# Substitutions in a minibinder against a Triticum DUF1618 protein

The target is a DUF1618 domain-containing protein from Triticum, possibly a single domain of it.

Target sequence: MHLGHEVLDFGGRLWWVDVSWGAVCVDPFSDRPELCPVELPPDSMLPNQQGETEMEQLVQRRHMGVSAGRLRYAEVDPLHIRSFVLDNHQSGRWTLEHQVSVPDLWRNGGNAKATPSIAAIDPLNADALHLSVDQIHVSLDMRKRMIEGSVILDASQLGSGKNKTLDTAKNKTLADVLVRSDKQQAK

Starting minibinder: MKKEDTEEEKKEFFRERMEKMIEEIQGIYAEALEEYEEKDEDEDPEEYEKKFKRMLLEKGKEALRR

Predicted complex (target, then binder):
């Protein structure tokens, strides 16, 4: 993977994202474009010592995107979901906005052990993070720490585009959403 | 120094990834500039800039899939 993991248009600049270390931003209309690196938060910069397997996991568990007019970065590990906002590209400093306990999201669902993947940061709602868990696409409200929507991803439709069957879930955990989806599939 | 060697290896790994990304971005810029000049775009400056940015975004997204 030579170019990184995302290309963004933000703040009059293009941002070329590599979730292992950060991004390079550039003003594409400058006479002499300067490529300006911006590093991830210090605790997020991990060496990739095992090659492509660890990188594939990072790509699933890290995401940078534009949300509510700001550049934001989100990450997931087995214990936490964290999101950050970039103060400005000149400082390169990130401010932690949300920290959500993954075990708390599972509190009513028993022994689920899958670490969620990040599908997207919501472009309009800075509190919303779209996750993928066991082929189920859910929307997490990071401020409320509640799942607010779900859709079952069919393997034949994973690459086909938008999920228009997204339901609004109210005051739910990941476990509640996953159990309900299983019951509907069984029928 | 063993700890310093580990931190030096960590810094070098990130620098290598960043430098490779910068090289690829420069290559994409060169490709976009070459296409832009060949088409002789003498339209409005705002239309030129929008088309160039879209070309860069499209080339960047295509490169991510390689």
């Amino acid at each position: 993977m030579h170019l990184g993991h995302e290309v963004l248009d933000f703040g009059g600049r293009l941002w070329w994202v590599d979730v292992s270390w950060g991004a390079v931003c550039v003003d594409p209309f400058s006479d002499r474009p300067e490529l300006c690196p911006v590093e991830l938060p210090p605790d997020s910069m991990l060496p990739n010592q095992q090659g492509e397997t660890e990188m594939e996991q990072l790509v699933q568990r890290r995401h940078m995107g534009v949300s509510a007019g700001r550049l934001r970065y989100a990450e997931v590990d087995p214990l936490h979901i964290r999101s950050f906002v970039l103060d400005n590209h000149q400082s390169g400093r990130w401010t932690l906005e949300h920290q959500v306990s993954v075990p708390d999201l599972w509190r009513n669902g028993g022994n689920a052990k899958a670490t969620p993947s990040i599908a997207a940061i919501d472009p309009l709602n800075a509190d919303a993070l779209h996750l993928s868990v066991d082929q189920i696409h859910v929307s997490l409200d990071m401020r409320k720490r509640m799942i607010e929507g779900s859709v079952i991803l069919d393997a034949s439709q994973l690459g086909s585009g938008k999920n228009k069957t997204l339901d609004t879930a109210k005051n739910k955990t990941l476990a509640d959403v996953l159990v309900r989806s299983d019951k509907q599939q069984a029928k | 120094m063993k700890k310093e060697d580990t931190e030096e290896e960590k810094k070098e790994f990130f620098r290598e990834r960043m430098e490779k990304m910068i090289e690829e971005i420069q290559g994409i810029y060169a490709e976009a500039l070459e296409e832009y000049e060949e088409k002789d775009e003498d339209e409005d400056p705002e239309e030129y800039e929008k088309k160039f940015k879209r070309m860069l975004l499209e080339k960047g997204k295509e490169a991510l899939r390689r």

All structures here are computed, and each effect on binding is a judgment drawn from a modelled interface, with nothing measured.

## 1. G60S

What happens when G60, in the binder's second helix, becomes serine? The substitution is predicted to be strongly beneficial. Glycine only grazes the target's L3, V7 and W16, whereas serine rests against V7 and W16 and forms a hydrogen bond to W16. A small polar side chain seems to fill an empty space and find a partner there, and serine may also steady the helix better than flexible glycine. This design becomes the current lead.

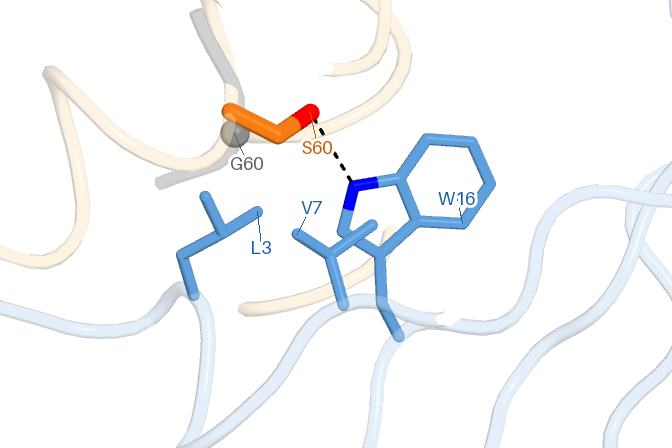
G60S beside target L3, V7 and W16, with the old residue in gray, the new one in orange and the target's residues in blue. The close-ups each come from a single predicted structure, whose polar contacts are dashed; some don't hold up in repeat predictions, and the text doesn't count them.

## 2. M21L

Can leucine stand in for M21 in the binder's first helix? M21L is predicted to be deleterious. Methionine stretches across the target's L3, W16, V17, D18 and W21. Leucine keeps L3 and W16 and picks up V24, but loses the rest. Both are hydrophobic, so the likely difference is shape: the shorter, branched leucine cannot follow the same path. The current lead keeps methionine.

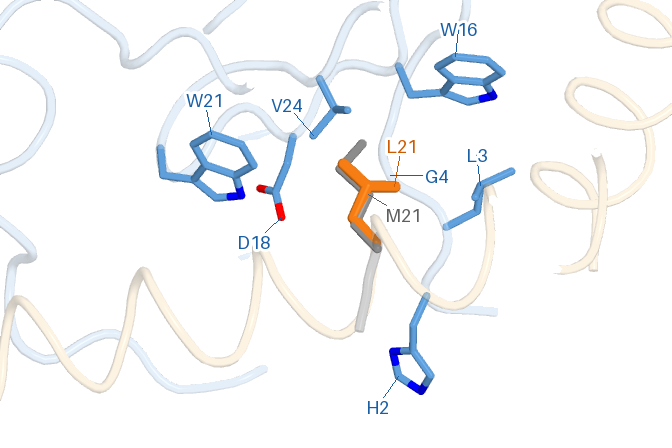
M21L with target H2, L3, G4, W16, D18, W21 and V24.

## 3. R17I and M21R

What if R17I and M21R together move an arginine one turn along the first helix? The pair is predicted to be strongly deleterious. Isoleucine at 17 touches target W21 but gives up the salt bridge with D18 and the hydrogen bond to S20. Arginine at 21 takes over the bridge and bonds to the backbone of L3, yet loses W16 and V17.

A charge may sit poorly in this largely hydrophobic site, though the cost cannot be divided between the substitutions. Neither is kept.

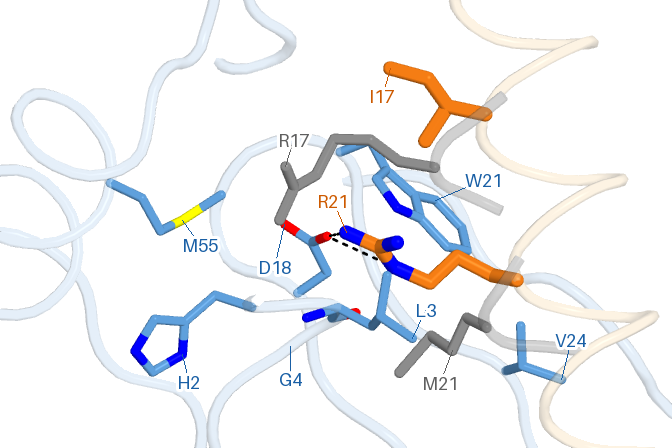
M21R and R17I with target H2, L3, G4, D18, W21, V24 and M55.

## 4. K11L and Y29F

How does the first helix respond to K11L and Y29F? Together they are predicted to be beneficial. Binder K11 has no stable contact with the target, and leucine only brushes L46. Binder Y29 lies against target P28 and forms a hydrogen bond to its backbone. Phenylalanine cannot make that bond, but it keeps P28 and adds W16 and V26.

Removing the hydroxyl may let the ring settle into a nonpolar patch, although neither substitution is tested alone. Both are carried forward in the new current lead.

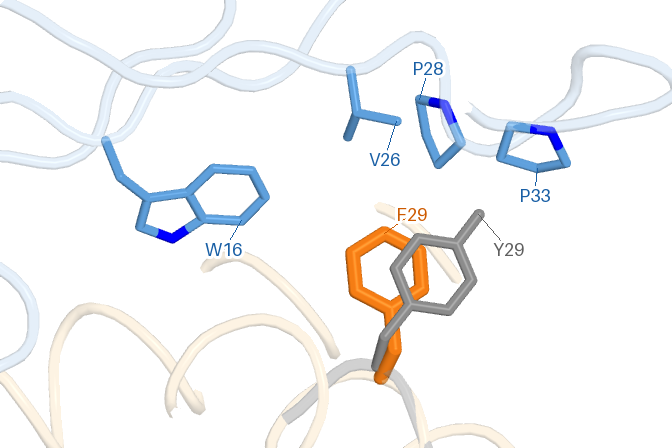
Y29F with target W16, V26, P28 and P33.

## 5. K61R

Does it matter which positive residue occupies position 61 in the second helix? K61R is predicted to be neutral. Lysine and arginine both lean on target V7, presumably through their hydrocarbon stems, and arginine's larger charged head finds no new partner. The current lead is unchanged.

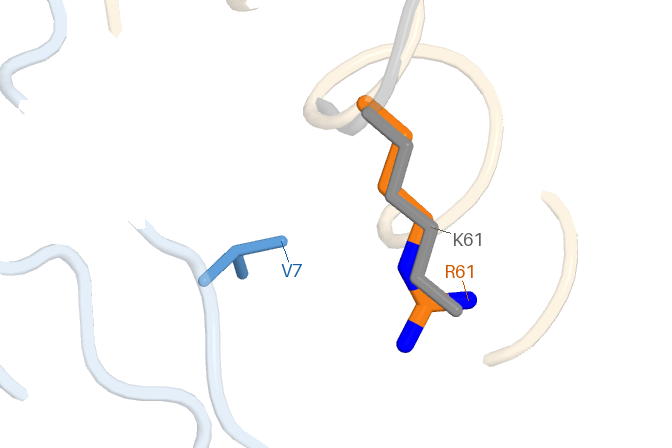
K61R beside target V7.

## 6. A63I

What does a larger side chain do near the end of the second helix? A63I is predicted to be neutral. Alanine is only just within reach of target M1 and L3, while isoleucine makes firm contact with L3. Several other binder residues already cover L3, which may leave little to gain. Alanine stays.

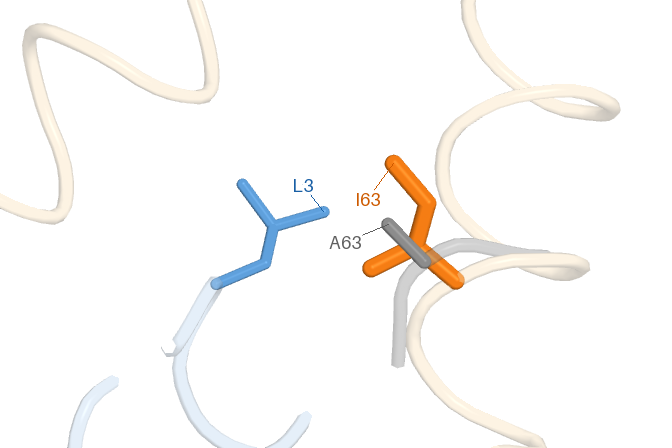
A63I beside target L3.

## 7. L57M

And if L57, also in the second helix, becomes methionine? The predicted effect is neutral. Leucine sits against target V7 and L14, and methionine retains both while extending to L8 and D9. Either hydrophobic side chain appears to cover what matters here, so the current lead keeps leucine.

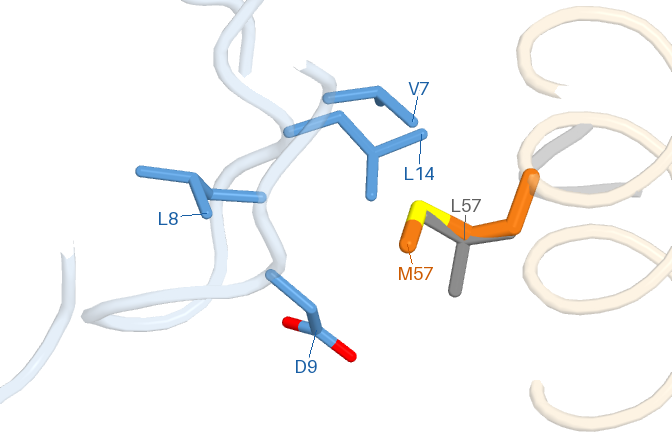
L57M with target V7, L8, D9 and L14.

## 8. I22M

How does methionine fare in place of I22 in the first helix? I22M is predicted to be neutral. Isoleucine meets target L35, and the longer methionine reaches V24 and P37 as well. Wider contact need not mean better predicted binding, perhaps because holding a flexible chain still has its own cost. The substitution is set aside.

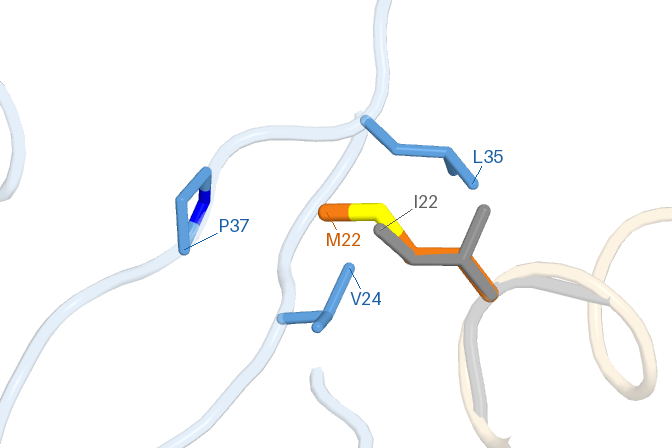
I22M with target V24, L35 and P37.

## 9. F13P and K61R

What follows from placing a proline in the first helix, F13P, alongside K61R? The combination is predicted to be neutral. Binder F13 lies against target Q49, while proline merely skims P47 and N48. Position 61 still touches V7. Binder D5 also loses its hydrogen bond to the backbone of Q49, and K10 loses L46.

Since K61R alone is also neutral, these contacts with the target's loop seem dispensable. Proline often disrupts helices, and the contacts do not explain why it is tolerated here. Neither substitution is adopted.

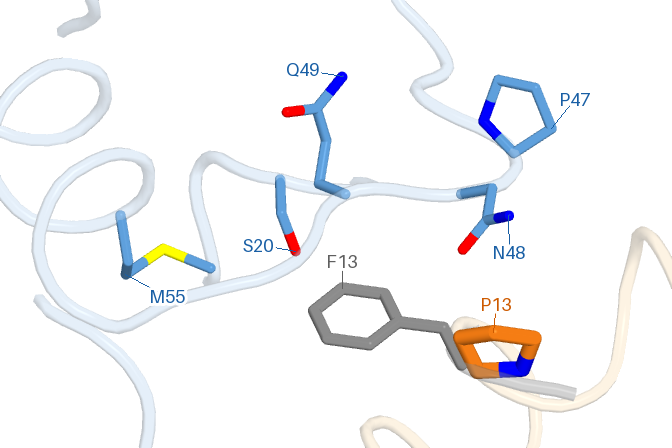
F13P with target S20, P47, N48, Q49 and M55.

## 10. R66N

Does the binder's last residue have a say? R66N is predicted to be neutral. Arginine and asparagine alike make only glancing contact with target M1, so length and charge probably count for little at this loose end. The current lead retains arginine.

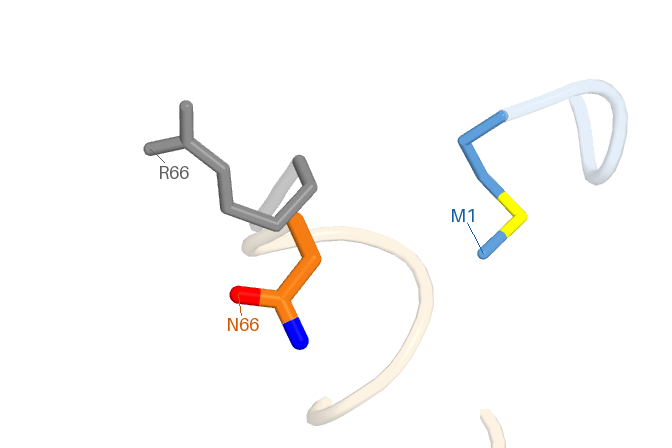
R66N beside target M1.

## 11. F13P and M21L

What comes of pairing F13P with M21L in the first helix? This design is predicted to be deleterious. Proline weakens the contact with target Q49. Leucine preserves methionine's contacts with L3, W16 and V24 but falls short of D18.

M21L carries a penalty alone in design 2, and F13P is tolerated in design 9, so leucine is the likelier cause. Both substitutions are dropped.

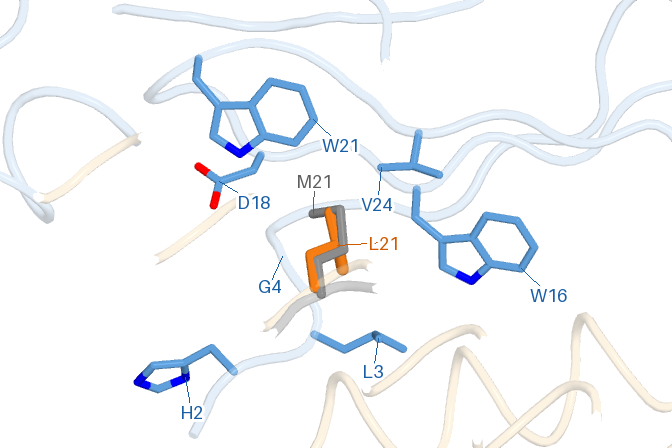
M21L with target H2, L3, G4, W16, D18, W21 and V24.

## 12. I25D

What happens when aspartate replaces I25 in the first helix? I25D is predicted to be strongly deleterious. Isoleucine nestles among target W16, V24 and L35. With aspartate, the binder cannot be placed reliably on the target, so there are no new contacts to read. A reasonable inference is that this hydrophobic site cannot repay the cost of stripping water from a negative charge. Isoleucine remains.

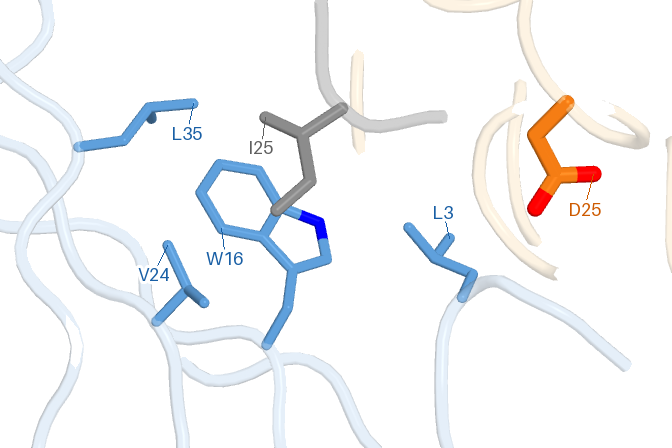
I25D, laid onto the earlier design's pose, with target L3, W16, V24 and L35.

## 13. D42S

What about D42S, in the loop between the binder's helices? It is predicted to be neutral. Neither aspartate nor serine makes lasting contact with the target, which probably explains why removing the charge matters so little. The current lead stands.

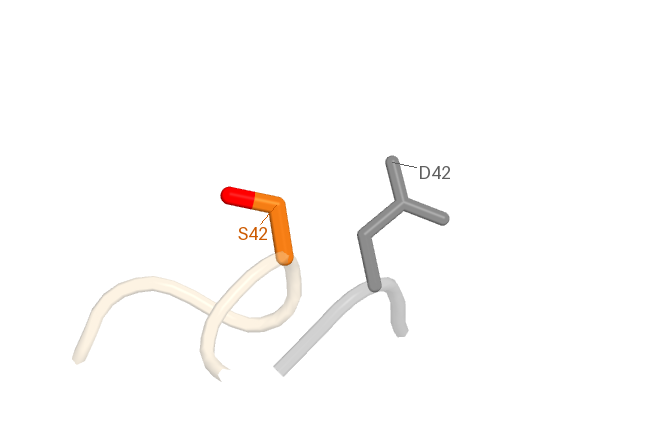
D42S, with no target residue close enough to draw.

## 14. K10R and M21L

How do K10R and M21L behave together in the first helix? The predicted effect is deleterious. Arginine keeps lysine's contact with target L46 and adds P47. Leucine again holds L3, W16 and V24 while losing D18.

The effect of K10R is not isolated, but every design containing M21L has fallen behind the current lead, which points to methionine's longer reach as useful. This pair is left behind too.

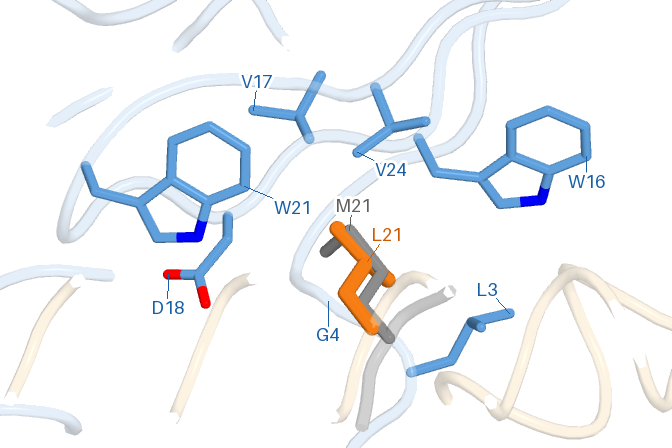
M21L with target L3, G4, W16, V17, D18, W21 and V24.

## 15. E4Q and E24Y

What if two glutamates change, E4Q in the binder's opening loop and E24Y in the first helix? The design is predicted to be strongly deleterious. E4 lightly touches target N48 and Q50, and E24 rests on L3. Neither replacement keeps a steady contact, and binder K20 also loses target H2.

Tyrosine may be too bulky to lie along L3, or the lost negative charges may matter. These modest contact changes do not fully explain so large an effect, nor identify which substitution causes it. Both glutamates stay.

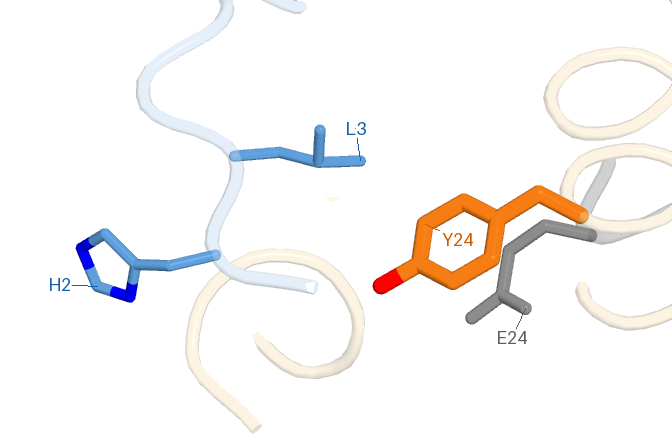
E24Y with target H2 and L3.

## 16. R65N

Does R65N, at the end of the second helix, shift anything? It is predicted to be neutral. Neither side chain engages the target consistently, so the interface seems indifferent to this charge. The current lead keeps arginine.

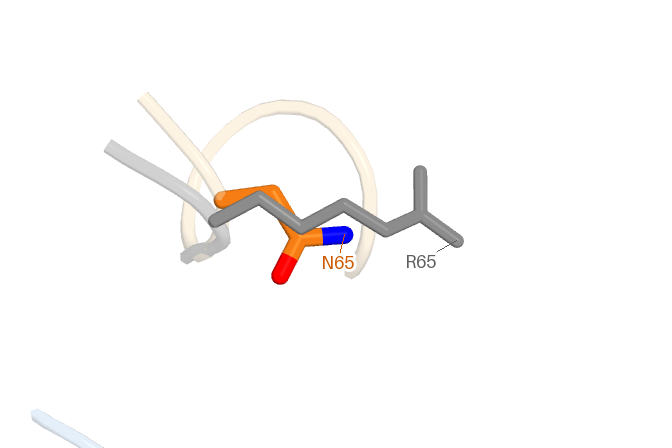
R65N, with no target residue near enough to show.

## 17. I25W

How does a large aromatic residue fare at position 25 of the first helix? I25W is predicted to be strongly deleterious. Tryptophan keeps target W16, touches L3 and forms a hydrogen bond to its backbone, but abandons isoleucine's contacts with V24 and L35.

Taken with I25D, this suggests that the site needs both nonpolar character and a compact shape, and that a new hydrogen bond cannot make up for a poor fit. Isoleucine is retained.

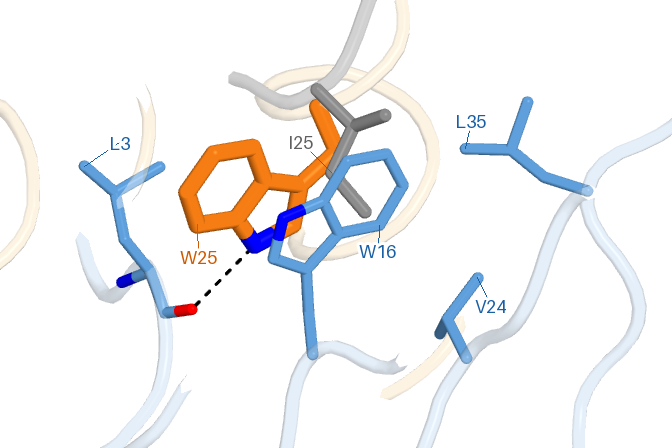
I25W with target L3, W16, V24 and L35.

## 18. E49F

What does phenylalanine do in place of E49 in the second helix? E49F is predicted to be neutral. Both side chains contact the target's F29. Pairing aromatic rings might look attractive, but binder F52 and K53 already flank that residue, and another ring seems to add little. The substitution is not carried forward.

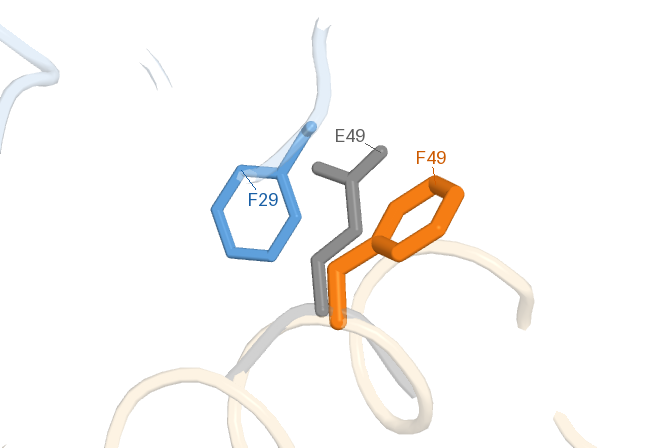
E49F beside target F29.

## The resulting binder

The best design overall is design 4, which carries K11L, Y29F and G60S and is predicted to bind far better than the starting minibinder, with a confidently modelled interface.

Final sequence: MKKEDTEEEKLEFFRERMEKMIEEIQGIFAEALEEYEEKDEDEDPEEYEKKFKRMLLEKSKEALRR

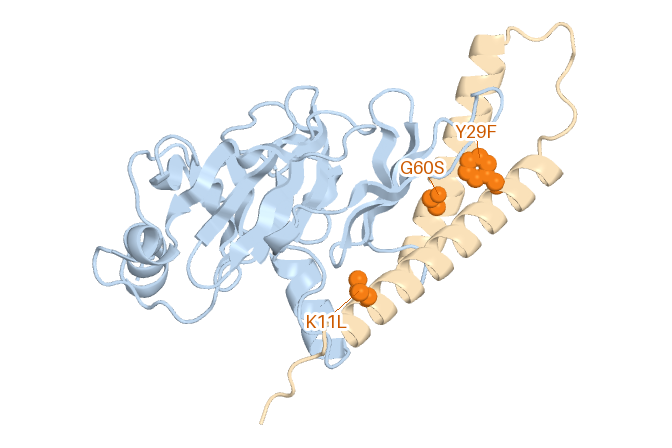
The whole final complex, with the target in pale blue, the binder in pale orange and the side chains that differ from the start as orange spheres.

## What this target wants from a binder

The predictions favor close-fitting hydrophobic side chains around the target's W16. On the binder's first helix, that means flexible methionine at 21, reaching from L3 to D18, and compact isoleucine at 25, against W16, V24 and L35. Phenylalanine at 29 covers W16, V26 and P28, though its predicted benefit is seen only together with K11L. On the second helix, the clearest predicted gain comes from a small hydrogen-bonding residue, serine, at 60.

Around this core, binder F14 and M18 cover target W21, while L56, L57 and L64 line the surface formed by L14, V7 and L3. Binder R17 and K53 form salt bridges with target D18 and D9. Most of these are never varied alone, so their importance is inferred from the modelled contacts. Positions 22 and 57 also accept methionine, and the substitutions at 13, 42, 49, 61, 63, 65 and 66 appear to make little difference.

The predictions disfavor leucine at 21, aspartate or tryptophan at 25, and the pairs R17I with M21R and E4Q with E24Y. They favor preserving the fit of the core over adding bulk or contacts at its edges.